# Notebook: a minibinder against a YhcH/YjgK/YiaL family protein

The target was a YhcH/YjgK/YiaL family protein from the bacterium *Marvinbryantia formatexigens*; the sequence used may be a single domain of it.

Target sequence: MENKMIYGNVEQKETWQFLEEKLTACFAYVKNHDMLHMQPGTYEINGRHFYVNVSEYTTTVRSERFWEAHRKYLDVHVMLQGIETIDLGFVWRMNPGEYEPDKDFLPLDGQATATVTMREGDFLICMPQDAHMTAIMNEQPQKIKKAIFKVQI

The binder was a 94-residue minibinder made of helices joined by loops.

Starting design, the first template: MMAEAQALMAEIQRLLAQPNVSEADLREIRRLLRQLKAILDRMAETGVFPFGDGDGGDGDGSEAYQYYEAFNFLYWLFFRAERRLRELEAAARQ

Backbone model:
């Protein structure tokens, strides 16, 4: 598997230690559960502090998708089945709307800085500064299965 | 509530898609956006979502996730429409 981008700053030592701990837990969860055959739903790992959403949906064109970011949780996306294209941007370079705190949803508008194509086994971390537009088709619409770990921050 | 919100958003989009949006239509769009926001606020409080702080409780995983995605999309569309309306209102003052 060819690595994609991880962007950060060397002065964020505590952040990298925190991420190491949580990623290890996410990968252990993936290793220890047959997630491909788990029903879509929400599964607690540590209550509301750490949980995973197993989701199935059909990818589509960008014009049918939306930009989002989160403030209460970071995301760890893990592809279980299929191919998903995700556009990425930095919140401070985009036009954020009003944050919806009950759903931890920040709508945004703007241009992608990067695009990644997620294949089975690939993961992507979205920190609060990482705006993303998900569920974009690669070449054709397809049904995918994905795990999205939510880590409270 | 979802169907009502979707119908309001569709009407807002229809009005905004006109090549020349009249001042009467700008006022109507503002009125519809206020109605839509009220419904979105109620959906956030009472809807069936995955884990969250909302008062909607949990449903089955597939249904709750679909509702969450539809809500987020509508909320995003509301944000886009309100921004567009503000641009048109500003242009009308010039």

The site on the target mixed greasy and charged surface. F66, W67, F105, P107 and L108 offered hydrophobic and aromatic area, with P96 and G97 at one edge and P40, T42 and S55 at another. Around them sat acidic residues (E64, E68, E100, D109) and a few basic ones (R48, R65, K103).

The binder met this site mainly with helix 3. Its F73, W76 and F79 covered the greasy area, Y75 reached E98 and E100, and E69 and R80 made salt bridges with the target's R65 and D109. The loop before that helix added F49, F51 and G52.

No binding was tested in the lab: the structures and the effects of every edit are a model's predictions. Each step below edited the template, meaning the best design so far.

## Step 1: F49M + Y75R

F49 lay in the binder's loop and Y75 in helix 3. Together the edits were predicted to be harmful, so the template stayed as it was. M49 still touched the target's K103, as F49 had. Y75 had hydrogen-bonded to the backbone of E98 and packed against E100, F105 and P107; R75 kept only E100 and F105. The likely reason is that arginine, though its charge suits E100, could not replace tyrosine's mix of aromatic ring and hydroxyl.

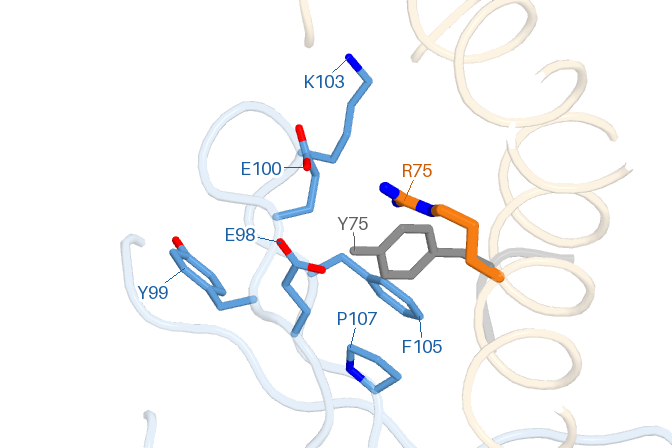
Close-up of Y75R, with the old side chain in gray, the new one in orange and the target's E98, Y99, E100, K103, F105 and P107 in blue. Here and below, any dashes link polar atoms that lie close in one sampled model; the text goes by what most predictions agree on, which may be fewer bonds.

## Step 2: Y65R + F79Y + R83L

All three edits fell in helix 3, and the model expected them to be very harmful as a set. The template was kept. In it, Y65 rested on the target's S55 and Y57, F79 covered P96, G97, P107, L108 and D109, and R83 only grazed N95 and P96. The edited binder could not be placed reliably, so there were no new contacts to read. F79Y may have hurt by bringing a polar hydroxyl to a largely greasy patch, but the three effects cannot be separated.

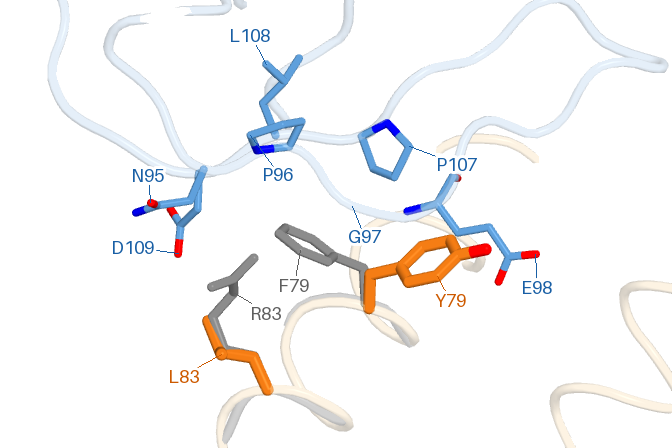
Close-up of F79Y and R83L, laid onto the earlier design's pose, near the target's N95, P96, G97, E98, P107, L108 and D109.

## Step 3: Y65L + F73H + W76V

These helix 3 edits were together predicted to be strongly harmful, and none was carried forward. F73 had packed on the target's E64 and F66. W76 had covered F66 and P107 while hydrogen-bonding to the backbone of L108, and Y65 had sat on S55 and Y57. No trustworthy placement came back for the variant. Valine is much smaller than tryptophan and cannot make a side-chain hydrogen bond, which probably contributed.

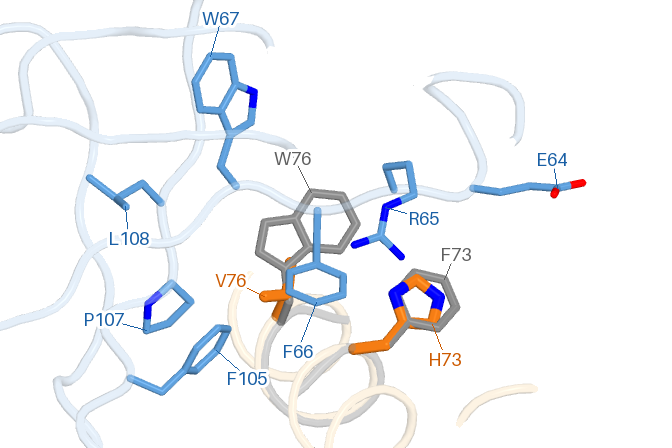
Close-up of W76V and F73H, laid onto the earlier design's pose, near the target's E64, R65, F66, W67, F105, P107 and L108.

## Step 4: E69K + F71Y + F73E

Again in helix 3, this trio was judged very harmful by the model, leaving the template in place. E69 had paired with the target's R65, F71 had lain on K103, and F73 on E64 and F66. The model lost its grip on how the variant would sit. Charge offers a plausible account: K69 would face R65 with a like charge, and E73 would do the same to E64.

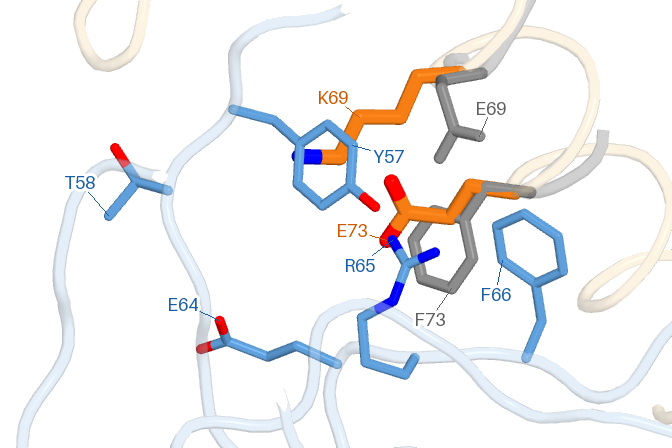
Close-up of F73E and E69K, laid onto the earlier design's pose, near the target's Y57, T58, E64, R65 and F66.

## Step 5: N72V + W76L

This helix 3 pair was predicted to be highly harmful, and the template did not change. N72 had packed on the target's F66 and F105, beside W76 on F66 and P107. With both replaced, the predicted complex was no longer dependable. Leucine is greasy but lacks tryptophan's size and its hydrogen bond to the backbone of L108, a likely part of the loss. How much V72 added is unknown.

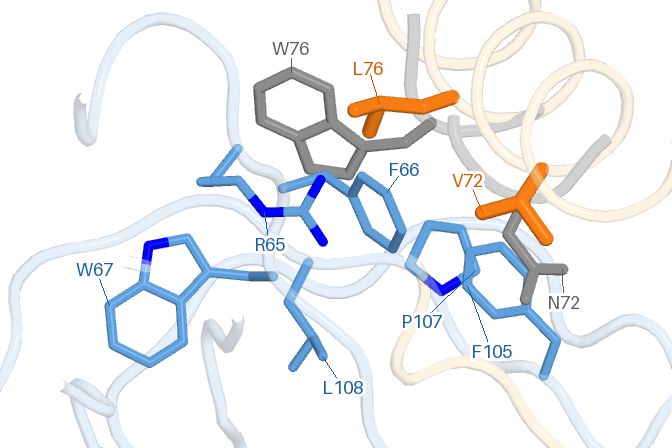
Close-up of W76L and N72V near the target's R65, F66, W67, F105, P107 and L108.

## Step 6: F73S + R80F

Large predicted harm followed from these two helix 3 edits, and the template was retained. F73 had packed on the target's E64 and F66; R80 had held D109 through a salt bridge. The variant's position on the target was too uncertain to interpret. Serine is small and polar, so it probably gave up the greasy contact with F66, while R80F removed a charge that suited D109. The step does not show which mattered more.

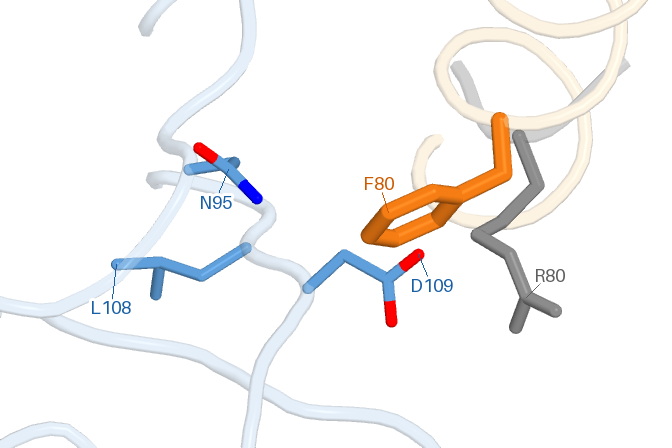
Close-up of R80F, laid onto the earlier design's pose, near the target's N95, L108 and D109.

## Step 7: E11Q + W76Y

E11 sat in helix 1, away from the target, and W76 in the middle of helix 3. The pair was predicted to be harmless, neither gaining nor losing noticeably, and the template was left alone. Y76 still packed on the target's F66 and P107 and added W67, though the hydrogen bond to the backbone of L108 went. The binder's S62 also came to rest on P40. A second large aromatic probably served this spot nearly as well as the first.

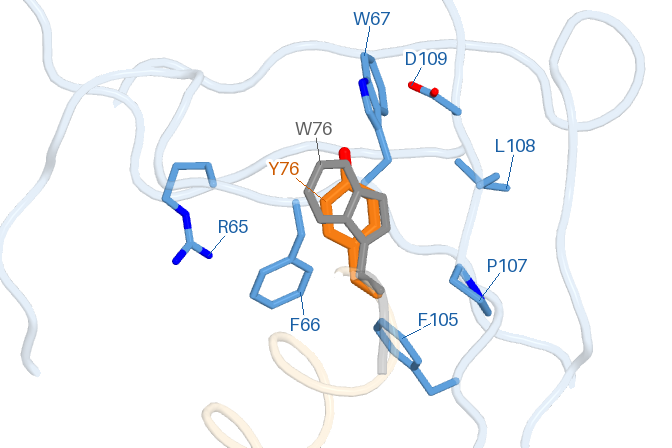
Close-up of W76Y near the target's R65, F66, W67, F105, P107, L108 and D109.

## Step 8: G52L + R80E

One edit was in the loop and one in helix 3, and the two together were expected to be severely harmful. The template stood. G52 had made a hydrogen bond from its backbone to the target's R48, and R80 a salt bridge with D109. No usable pose emerged for the variant. E80 would set a negative charge against D109's own, a probable cost; the contacts do not say what L52 did.

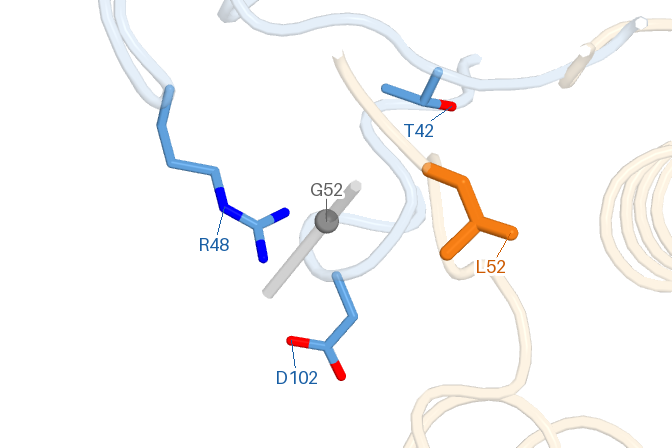
Close-up of G52L, laid onto the earlier design's pose, near the target's T42, R48 and D102.

## Step 9: D53P + N72K

D53 was in the loop and N72 in helix 3. This pair was predicted to be helpful, by a clear margin, and both edits entered the template. K72 kept N72's packing on the target's F66 and F105 and added a salt bridge with E68. P53 made only a glancing contact with R48, in place of D53's faint ones with P101 and D102. The binder shifted slightly, and F51 let go of T42. The new charge pairing is the likeliest gain, but D53P was never tried apart from it.

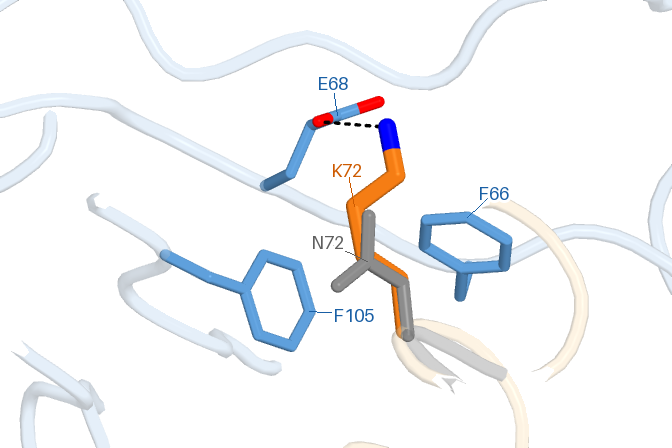
Close-up of N72K near the target's F66, E68 and F105.

## Step 10: M43E + G47E + F79K

The first two edits lay at the end of helix 2 and in the loop after it, the third in helix 3. Their combination was predicted to be extremely harmful, so the template from step 9 remained. M43 and G47 had only brushed the target's K103, whereas F79 had covered P96, G97, P107, L108 and D109. The model could not settle on a binding pose. Putting a charged lysine where a phenylalanine had met greasy surface was probably costly, even with D109 nearby.

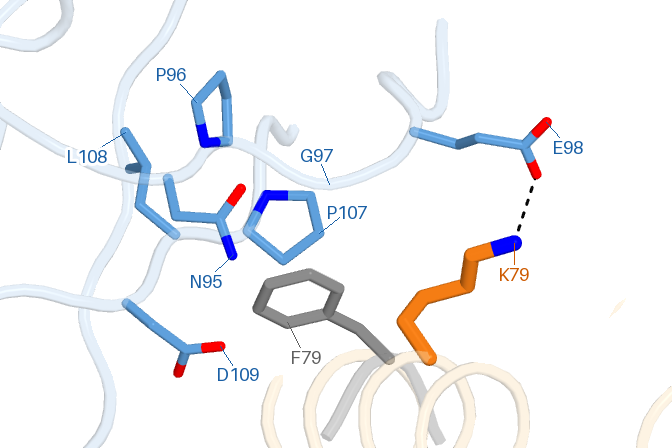
Close-up of F79K near the target's N95, P96, G97, E98, P107, L108 and D109.

## Step 11: D41A + G57S + K72F

Neither D41 in helix 2 nor G57 in the loop touched the target; K72 in helix 3 did. As a group the edits were predicted to be harmful, and K72 stayed in the template. F72 packed on the target's F66, K103 and F105 but lost the salt bridge with E68, and the binder's Y68 lost its hydrogen bond to the backbone of K103. More greasy contact apparently did not make up for the lost charge pairing.

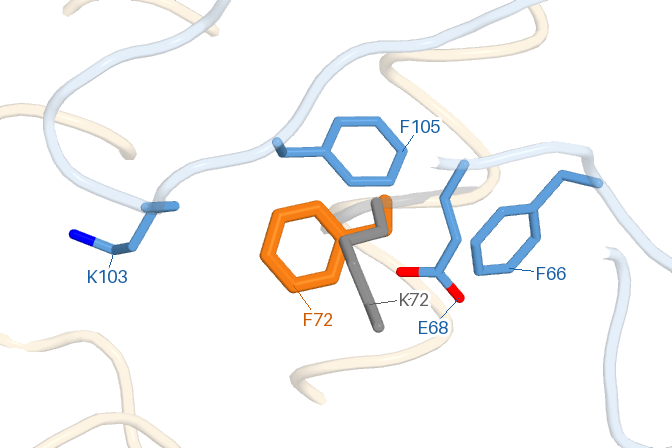
Close-up of K72F near the target's F66, E68, K103 and F105.

## Step 12: F49L + F51Y + W76Q

With two loop edits and one in helix 3, this variant was predicted to be harmful, and the template was not updated. L49 lost the target's K103, and Y51 only skimmed T42 and the target's own Y51. Q76 hydrogen-bonded to the backbone of W67 and L108 and touched F66, but no longer packed on P107. Keeping a hydrogen bond while losing the aromatic ring was probably a poor trade at 76.

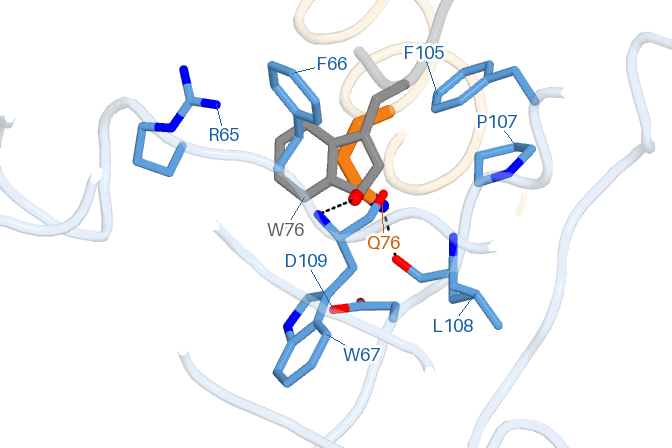
Close-up of W76Q near the target's R65, F66, W67, F105, P107, L108 and D109.

## Step 13: D55S + Y75K + R83N

D55 was a loop residue with a faint touch on the target's T42; the others were in helix 3. The model scored the set as harmful, so the template held. K75 formed a salt bridge with E100 but gave up P107 and the hydrogen bond to the backbone of E98. R83, which in this template paired with D109, became an asparagine that just reached N95. One charge pairing was gained and another lost, along with tyrosine's aromatic contact, which fits the result.

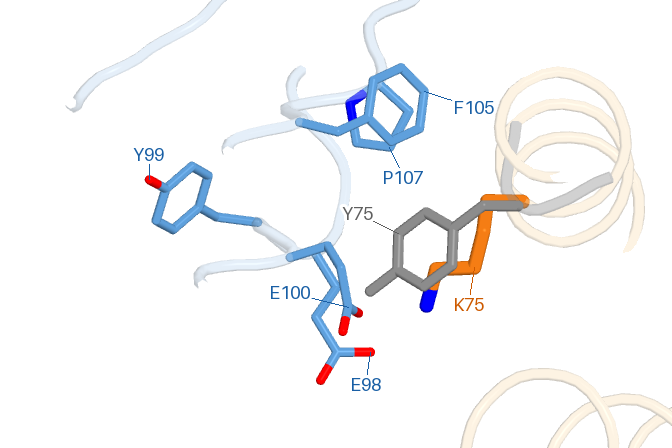
Close-up of Y75K near the target's E98, Y99, E100, F105 and P107.

## Step 14: S62I + K72Y + R80N

All in helix 3, these edits were together predicted to be very harmful, and the template carried on unchanged. I62 still packed on the target's P40. Y72 touched F66, H70 and F105 and hydrogen-bonded to the backbone of K103, but the salt bridge with E68 was gone, as was R80's with D109. Two lost charge pairings may explain part of the drop; the remaining contacts do not account for its size.

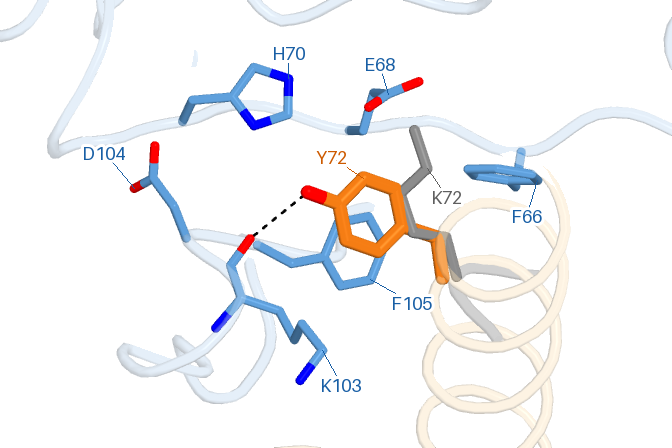
Close-up of K72Y near the target's F66, E68, H70, K103, D104 and F105.

## Step 15: G54A + S62Q + R80V

G54 was in the loop, clear of the target, while S62 and R80 were in helix 3. The combination was predicted to be helpful, again clearly, and all three edits joined the template. Q62 kept the packing on the target's P40 and added a hydrogen bond to the backbone of E56, probably because its side chain is longer than serine's. V80 touched nothing, so the salt bridge from R80 to D109 was lost. The binder's R83 still paired with D109, which may be why that loss was tolerated.

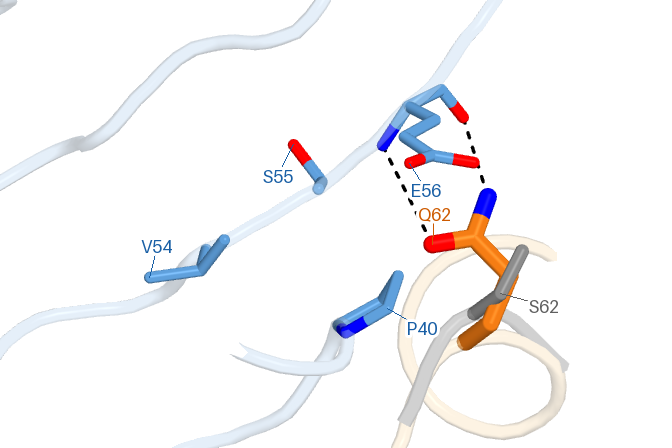
Close-up of S62Q near the target's P40, V54, S55 and E56.

## Step 16: G56I + F71Y

G56 was a loop residue without target contact, and F71 sat in helix 3. The two edits were predicted to be harmful, and F71 was kept. I56 still met nothing. Y71 made only weak contact with the target's E100 and K103, where F71 had packed firmly on K103, and A44 in helix 2 lost its packing on E100. The added hydroxyl seemingly bought no new bond here.

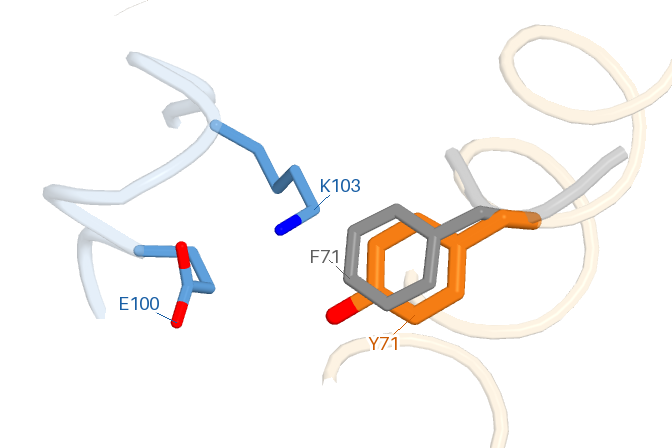
Close-up of F71Y near the target's E100 and K103.

## Step 17: G52S + G56I + Y65V

Two loop edits and one at the start of helix 3 were together predicted to be harmful, so the template kept its glycines and Y65. S52 gained a hydrogen bond to the target's R48 and I56 packed on T42, yet V65 only grazed S55, where Y65 had packed. Valine's smaller size may explain that weaker contact. The two gains evidently did not offset the harm, and the contacts do not fully show why.

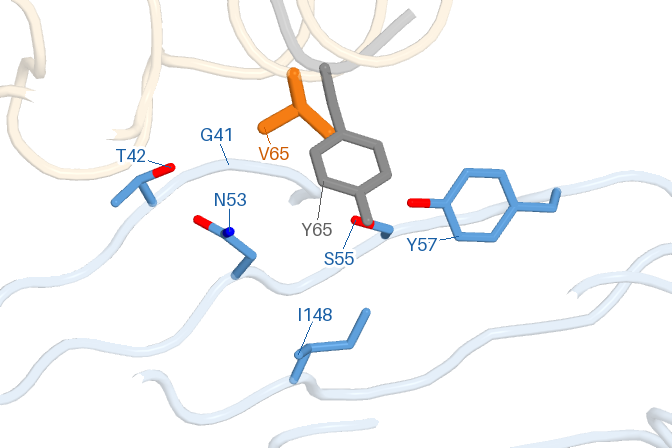
Close-up of Y65V near the target's G41, T42, N53, S55, Y57 and I148.

## The final design

The best design was the template from step 15. It carried D53P + N72K + G54A + S62Q + R80V and was predicted to be far better than the start, with a confidently modelled interface.

Final sequence: MMAEAQALMAEIQRLLAQPNVSEADLREIRRLLRQLKAILDRMAETGVFPFGPADGGDGDGQEAYQYYEAFKFLYWLFFVAERRLRELEAAARQ

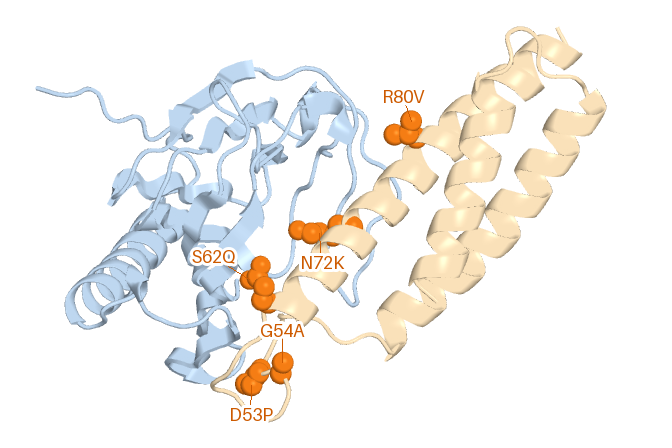
The whole final complex, with the target in pale blue, the binder in pale orange and the side chains that differ from the start as orange spheres.

## What this target wants from a binder

The predictions favor a helix that lays large aromatic side chains on the target's greasy surface. Position 76 was the most informative: tyrosine in place of tryptophan was harmless, while valine, leucine and glutamine all came in harmful sets. At 73, over E64 and F66, and at 79, over P96, P107 and L108, phenylalanine was never bettered. Polar or charged replacements there always appeared in very harmful combinations, though never alone.

Position 75 favored tyrosine, which combines an aromatic ring with a hydrogen bond to the backbone of E98; arginine and lysine both fell short in mixed sets. F71 and Y65 also seem worth keeping, with the same caution about accompanying edits.

Charge should answer charge. Lysine at 72 suited E68 while still packing on F66 and F105, and neither phenylalanine nor tyrosine matched it there. Glutamate at 69 faced R65. One arginine near D109 may be enough, since valine at 80 was accepted while R83 remained. At the edge, glutamine at 62 suited P40 and the backbone of E56.

The predictions advise against small or charged side chains over the greasy patch, and against placing like charges together. They also suggest that one new contact rarely pays for a lost aromatic one. The loop edits D53P and G54A came with helpful changes, but their own share remains unknown.